Mutations in an antibody Fv modelled against a BrnT family toxin

The starting design is an antibody Fv that sits with loops from both chains against a BrnT family toxin from Gammaproteobacteria. All structures, and every gain, loss or tie described here, are computed rather than measured.

Target sequence: MPVLSLFGLIFEWHDDKFELVHKKRGITLDEVASVFFDSNSLEKEDFGAYSEQRTLIIGMSNQARLLVVVWTQRDETYRIITAFFPTKHQEREYAHARH

Starting design: VH: QVQLVQSGAEVKKPGASVKVSCKAFGYTFLDYQIHWVRQAPGQGLEWVGWIDPDNGDTRYAQKFQGRVTMTRDTSISTAYMELSRLRSDDTAVYYCARILLPSPNQKNSWGQGTMVTVSS VL: DIQMTQSPSSVSASVGDRVTIACQASQYILGLYNWYQQRPGKAPQLLIYKLKNLHSGVPSRFSGSGSGTDFTLTINSLQPEDFATYYCQQFSPEGATFGGGTKLEIK

Predicted complex (target, then binder):
Amino acid sequence: MPVLSLFGLIFEWHDDKFELVHKKRGITLDEVASVFFDSNSLEKEDFGAYSEQRTLIIGMSNQARLLVVVWTQRDETYRIITAFFPTKHQEREYAHARH
Amino acid sequence: QVQLVQSGAEVKKPGASVKVSCKAFGYTFLDYQIHWVRQAPGQGLEWVGWIDPDNGDTRYAQKFQGRVTMTRDTSISTAYMELSRLRSDDTAVYYCARILLPSPNQKNSWGQGTMVTVSS
Amino acid sequence: DIQMTQSPSSVSASVGDRVTIACQASQYILGLYNWYQQRPGKAPQLLIYKLKNLHSGVPSRFSGSGSGTDFTLTINSLQPEDFATYYCQQFSPEGATFGGGTKLEIK
Repeated sequence: MPVLSLFGLIFEWHDDKFELVHKKRGITLDEVASVFFDSNSLEKEDFGAYSEQRTLIIGMSNQARLLVVVWTQRDETYRIITAFFPTKHQEREYAHARH
Repeated sequence: QVQLVQSGAEVKKPGASVKVSCKAFGYTFLDYQIHWVRQAPGQGLEWVGWIDPDNGDTRYAQKFQGRVTMTRDTSISTAYMELSRLRSDDTAVYYCARILLPSPNQKNSWGQGTMVTVSS
Repeated sequence: DIQMTQSPSSVSASVGDRVTIACQASQYILGLYNWYQQRPGKAPQLLIYKLKNLHSGVPSRFSGSGSGTDFTLTINSLQPEDFATYYCQQFSPEGATFGGGTKLEIK
């Protein structure tokens, strides 16, 4: 997997997955990384199998829009699995968590 | 185990410059920013700036812009902070730190500090 | 640069008291808003990250809250080990800024 040092942090991703994210959704890795700097972000555990724990983060990007980022932490590295725009339900979850 | 080891105390006269070193151990030096933070005796923490060791990019607090230069030598995993045109109010302990994106178990690492005394 | 205005600069309190420390950012920007504790002669230690999340090992008597540019640190039922200096901090890709600090002293 490629490794990117961004904002003093290490991110890794799957190239073909992130090409899909970029081409179909207009979301860059730089914007994905910026979500991790939202103090109001909402983190949830993904209910996947025990083989790998995944975290879902709903947060504001440096483009002033909400993203949903699915990721897992390996040691001190942030493995980005995918990113997409929130559903209306997820938008309301984010707004409610701030209150 | 992550460790940051700084150079020893310095005594300087007003108008001089000082260069503090910070040698990194126990992690991949290029992968993380090194931050510099100072603390005058009896006073609060003051962020000076950061350097990205991978490409040498820097960002300085506006107060220090024009007087501070941060560099690194990647061959010896060492970061440097040079402060010029020293004044008596630059007397402080200067820390280097590796600051991580916070999580429940990740911890920042701080150097032991370098006392810089500026006196006539 | 963002400025972090912290108040009060010092507070004198007794064991068992509730203490609240305030911090205000000069403008809202995307970033992590954290609290640090520094005991005399020691490096600062992360206490609260992302406004309200306790760092590992931090007792539940500490809490953080905030919205917009205003946020607070509250210590419920102050203990002898809590007498230290507390700093708010904003951390972003652009850099970090600390508040001026609040020295918590025993009355």

Numbering is sequential along each chain. Heavy-chain D31, Y32 and Q33 cover target F7, G8 and I10, heavy-chain R98 pairs with target E76, and heavy-chain L101 lies against target L9, F36, F37 and Y78. The light chain surrounds target F37 and follows the loop containing target S39.

1. Here heavy-chain D to H at position 31, Q to L at 33 and L to V at 101 keep predicted binding about steady. The shorter V101 still reaches target L9 and F37 but loses F36 and Y78, and heavy-chain L33 loses target F7. These contacts appear dispensable or compensated, and the starting design remains the current lead.

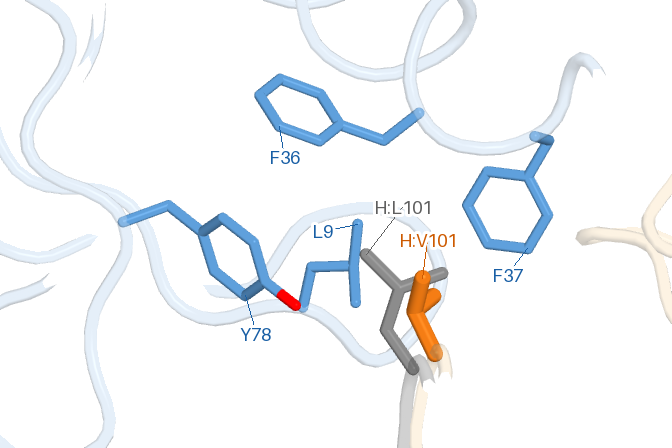
Heavy-chain L to V at position 101 beside target L9, F36, F37 and Y78, with the old side chain gray, the new one orange and target residues blue. Each close-up shows one of several predicted models, with close polar atoms joined by dashes; the description keeps to bonds found in a majority of the models.

2. The mutant with heavy-chain D to F at position 31, light-chain G to F at 31 and light-chain Y to K at 33 shows poorer predicted binding. It has no reliable pose. The original light-chain residues form backbone hydrogen bonds in the target F37 to S39 stretch, where a ring replacing glycine may not fit.

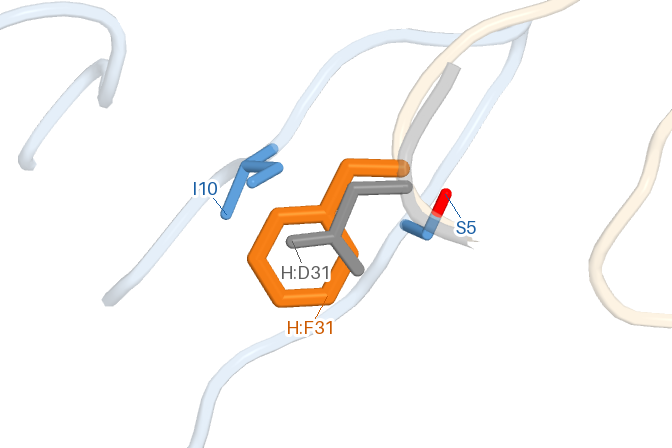
Heavy-chain D to F at position 31, laid onto the earlier pose near target S5 and I10.

3. With heavy-chain L to K at position 100 and light-chain G to L at 31, modelled affinity seems far lower than the current lead's. Heavy-chain L100 only grazes target E76, whereas the glycine bonds to target F37 and S39. Crowding there is plausible, but the mutant's placement is too uncertain to confirm it.

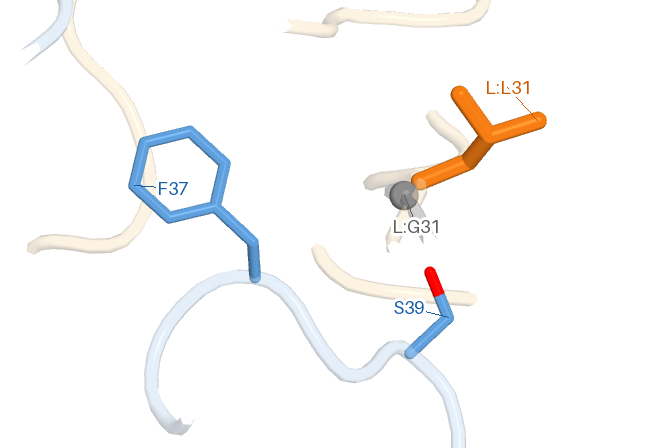
Light-chain G to L at position 31 with target F37 and S39.

4. Introduced into the current lead, heavy-chain Y to L at position 32 and light-chain F to K at 91 produce a predicted loss in binding. The tyrosine contacts target I10 and E76, and the phenylalanine rests on target F37. The new contacts are unresolved, though a charge probably suits that nonpolar ring poorly.

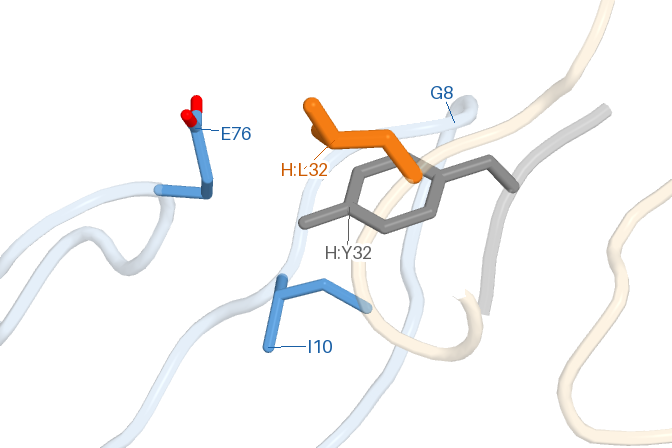
Heavy-chain Y to L at position 32 with target G8, I10 and E76.

5. The computed consequence of light-chain Y to H at position 33 and F to D at 91 is greatly weakened binding. No dependable pose emerges. The tyrosine's backbone hydrogen bond with target S39 may be disturbed, and burying a carboxylate against target F37 would likely be costly.

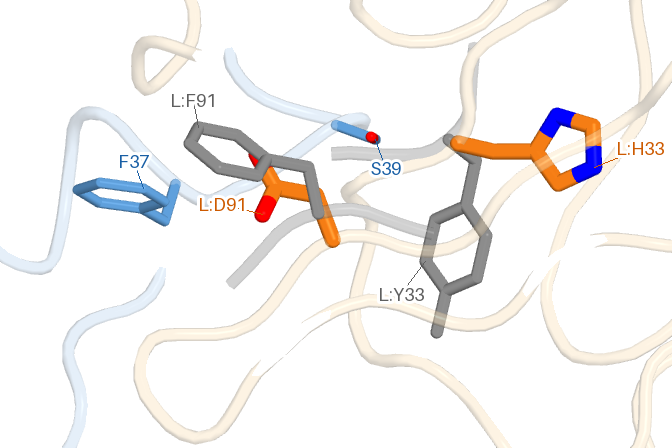
Light-chain F to D at position 91 and Y to H at 33, laid onto the earlier pose near target F37 and S39.

6. Here heavy-chain L to G at position 101 and S to F at 103 leave predicted binding roughly level. Glycine gives up the leucine's contacts, but position 103, formerly just brushing target Q73, now covers target L9 and Y78. The ring may replace the lost hydrophobic surface. Neither mutation is kept.

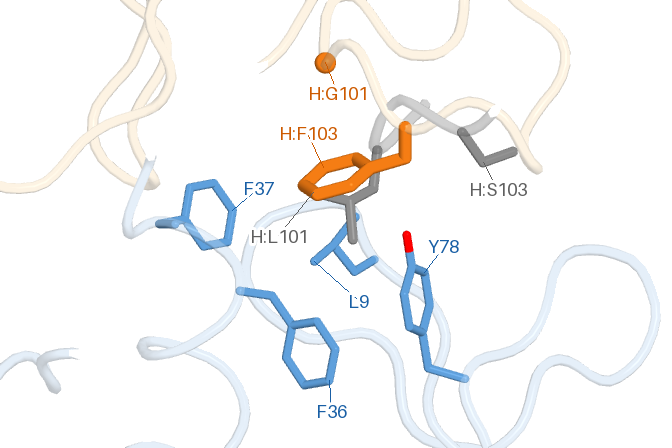
Heavy-chain L to G at position 101 and S to F at 103 with target L9, F36, F37 and Y78, the old binder laid onto the new pose.

7. The mutant with heavy-chain D to H at position 31, light-chain L to V at 30 and light-chain L to A at 51 shows poorer modelled binding. Light-chain L30 lies against target S34, F37, D38 and N62, and light-chain L51 against target S39. Shorter side chains may leave gaps, although the mutant cannot be placed reliably.

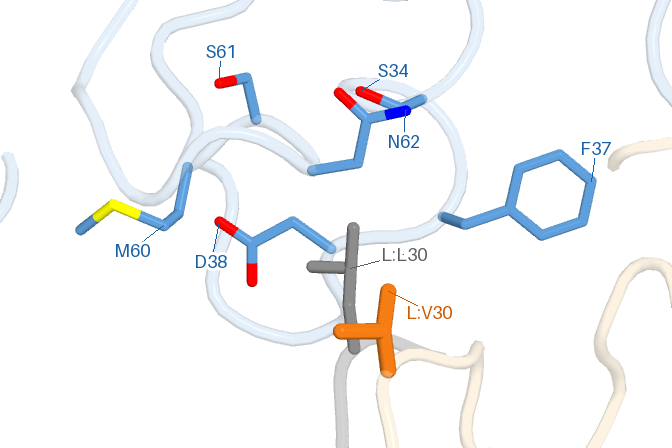
Light-chain L to V at position 30 with target S34, F37, D38 and N62.

8. With heavy-chain D to Y at position 31 and Q to Y at 33, predicted affinity appears higher than the current lead's. The target partners are unchanged: I10 for the first position, F7 and G8 for the second. Broad rings may cover this largely nonpolar patch better. Both mutations are carried forward.

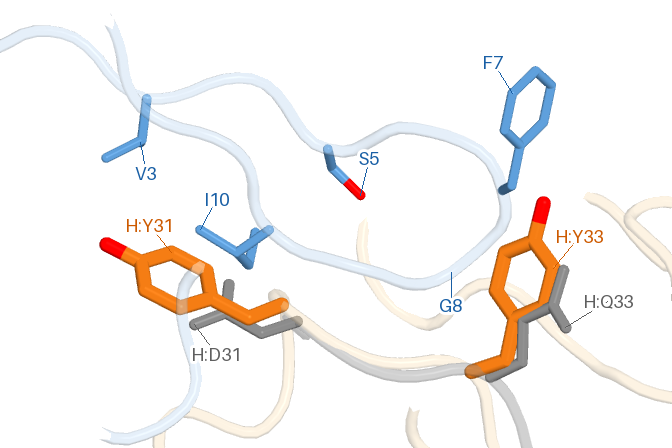
Heavy-chain D to Y at position 31 and Q to Y at 33 with target F7, G8 and I10.

9. Introduced into the current lead, heavy-chain Y to N at position 32, heavy-chain Y to T at 33 and light-chain G to N at 31 produce a loss in computed binding. Both asparagines preserve the existing hydrogen bonds. Heavy-chain T33 bonds to target G8 but leaves F7, while heavy-chain Y31 shifts from target I10 to T77. New polar contacts apparently fail to repay the lost nonpolar packing.

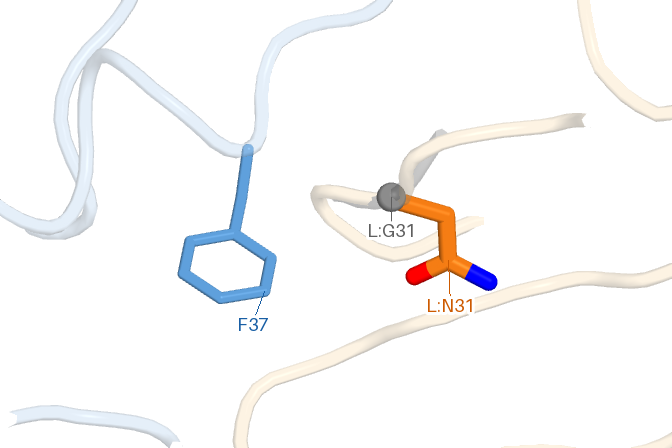
Light-chain G to N at position 31 with target F37.

10. The predicted consequence of heavy-chain Y to F at position 32 and light-chain L to F at 51 is strengthened binding. Heavy-chain F32 trades a hydrogen bond to the target E76 backbone for contact with I10. Light-chain F51 extends from target S39 to N40, which gains hydrogen bonds with light-chain Y28 and S67, suggesting a closer fit along this loop. Both mutations join the current lead.

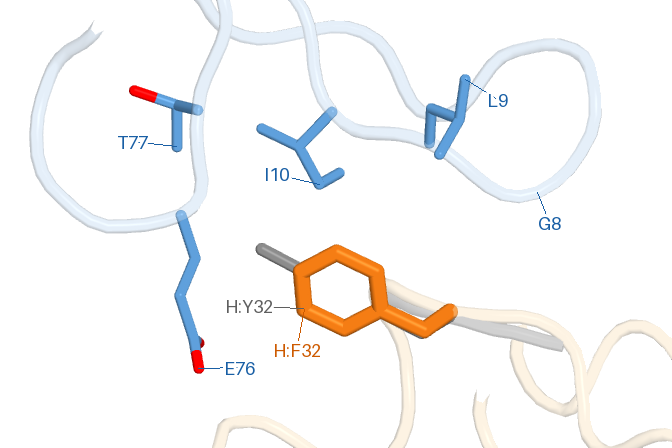
Heavy-chain Y to F at position 32 with target I10 and E76.

11. Here heavy-chain F to Y at position 32 and Y to M at 33 hold expected binding about steady. The restored tyrosine leaves target I10 and bonds to the E76 backbone again, while methionine keeps target G8 but loses F7. The pair seems tolerated but is not adopted.

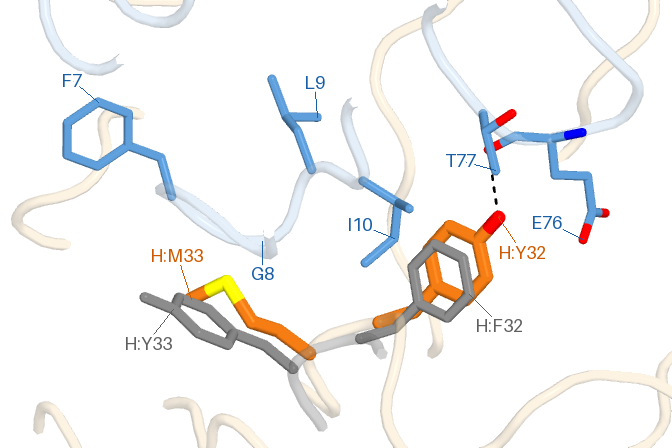
Heavy-chain F to Y at position 32 and Y to M at 33 with target F7, G8, I10 and E76.

12. The mutant with heavy-chain F to Y at position 32, heavy-chain S to K at 103 and light-chain Y to P at 33 shows much poorer predicted binding. Its pose is uncertain. In the current lead, the serine bonds to target Q73 and the light-chain tyrosine makes a backbone hydrogen bond with target S39. Proline, which lacks an amide hydrogen, is a likely cause, though lysine may contribute.

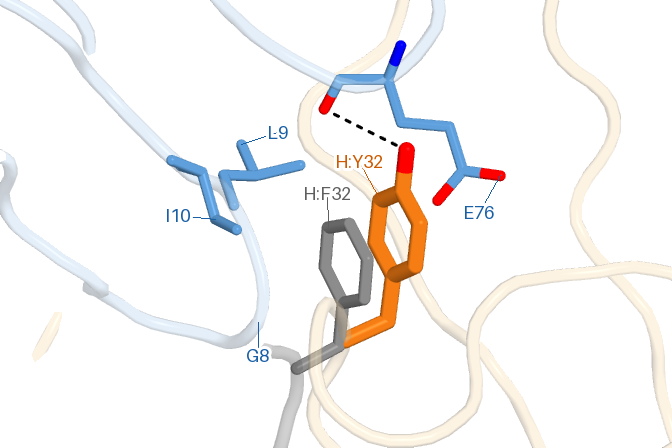
Heavy-chain F to Y at position 32 with target G8, L9, I10 and E76.

13. With heavy-chain Y to D at position 31, heavy-chain Y to Q at 33 and light-chain F to A at 51, computed affinity seems far below the current lead's. Glutamine loses target F7, alanine reaches neither target S39 nor N40, and the hydrogen bonds to N40 disappear. This supports the value of the rings as a group.

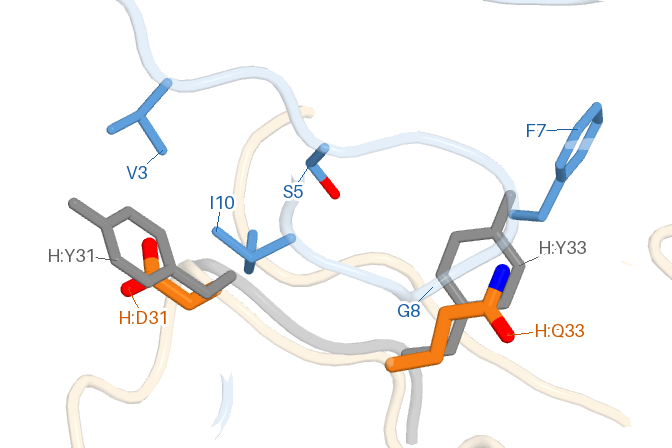
Heavy-chain Y to D at position 31 and Y to Q at 33 with target F7, G8 and I10.

14. Introduced into the current lead, heavy-chain Y to L at position 33 and light-chain L to I at 30 produce a modelled loss in binding. Heavy-chain L33 still covers target F7 and G8, but light-chain I30 only skims target S34, F37 and D38 and loses N62. Branching nearer the backbone may fit this site less well.

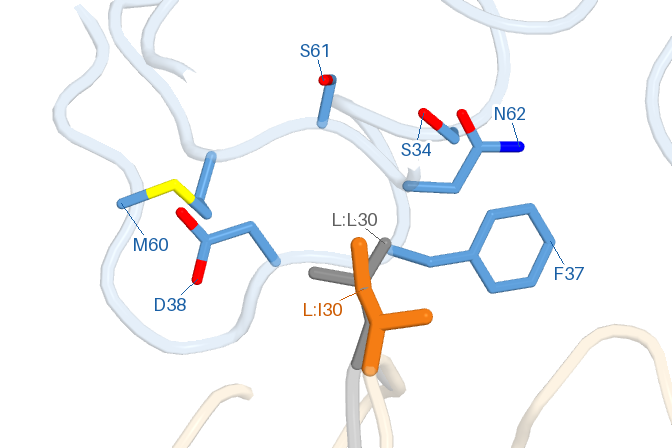
Light-chain L to I at position 30 with target S34, F37, D38, M60, S61 and N62.

15. The expected consequence of heavy-chain R to K at position 98 and light-chain F to W at 51 is weakened binding. Lysine keeps the charge but loses the salt bridge to target E76, perhaps through shorter reach. The larger tryptophan stays on target S39 but loses N40. Either change could be responsible.

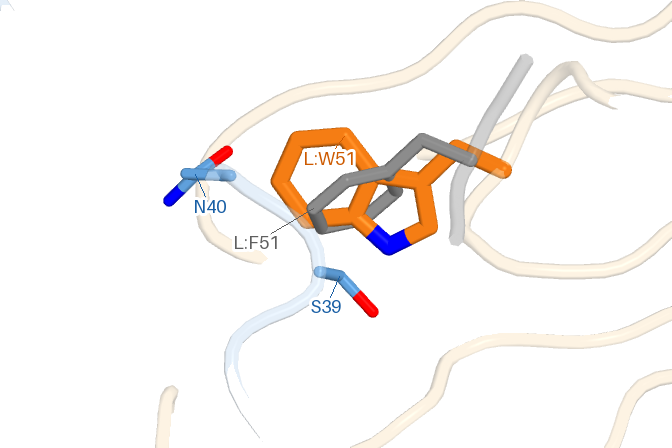
Light-chain F to W at position 51 with target S39 and N40.

16. Here heavy-chain Y to L at position 33 and light-chain F to D at 51 sharply lower predicted binding. Leucine loses target F7, and aspartate hardly meets the loop that phenylalanine covers. Hydrogen bonds from light-chain Y28 and G31 to target N40 and S39 also go. A negative charge may be unwelcome near target D38 and E43.

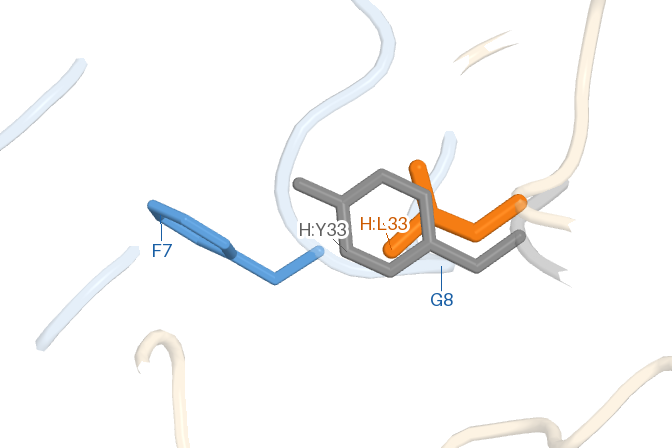
Heavy-chain Y to L at position 33 with target F7 and G8.

17. The mutant with heavy-chain N to R at position 105, heavy-chain K to R at 107 and light-chain S to T at 92 shows better predicted binding. Heavy-chain R105 newly grazes target Q73, position 107 still has no lasting contact, and threonine, like serine, only brushes target F37. Heavy-chain F32 moves from target I10 to E76. These contacts do not explain the gain. All three mutations are kept.

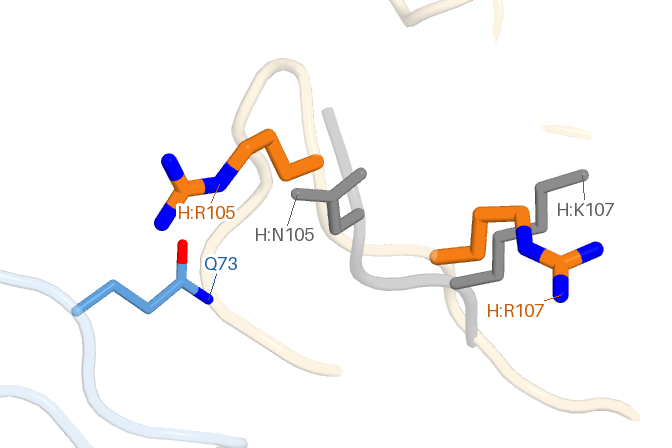
Heavy-chain N to R at position 105 and K to R at 107 with target Q73.

Mutant 17 is the best design overall and is predicted to bind far better than the start, with a confidently modelled interface. It carries heavy-chain Y31, F32, Y33, R105 and R107 and light-chain F51 and T92.

Final design: VH: QVQLVQSGAEVKKPGASVKVSCKAFGYTFLYFYIHWVRQAPGQGLEWVGWIDPDNGDTRYAQKFQGRVTMTRDTSISTAYMELSRLRSDDTAVYYCARILLPSPRQRNSWGQGTMVTVSS VL: DIQMTQSPSSVSASVGDRVTIACQASQYILGLYNWYQQRPGKAPQLLIYKFKNLHSGVPSRFSGSGSGTDFTLTINSLQPEDFATYYCQQFTPEGATFGGGTKLEIK

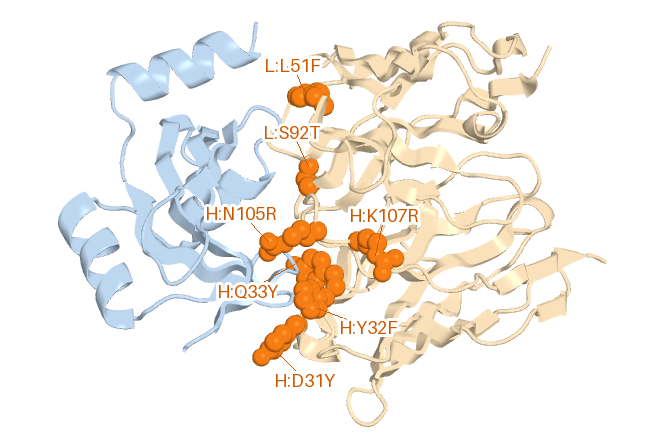
The final complex, with the target pale blue, the binder pale orange and side chains that differ from the start as orange spheres.

Against this target, the predictions favor nonpolar packing around target F37, supplied by light-chain L30, L32, F91 and P93, together with backbone hydrogen bonds at light-chain G31 and Y33. They favor aromatic residues at heavy-chain 31 to 33, beside target F7, G8, I10 and E76, and phenylalanine at light-chain 51 over target S39 and N40. A hydrophobic side chain near target L9 can apparently come from heavy-chain 101 or 103. Every lead also retains heavy-chain R98 and light-chain K50, the latter paired with target E43.

The predictions disfavor charge at light-chain 91, valine or isoleucine at light-chain 30, replacing light-chain G31 or Y33, and alanine, aspartate or tryptophan at light-chain 51. Because every mutant combines mutations, each single-position preference remains an inference.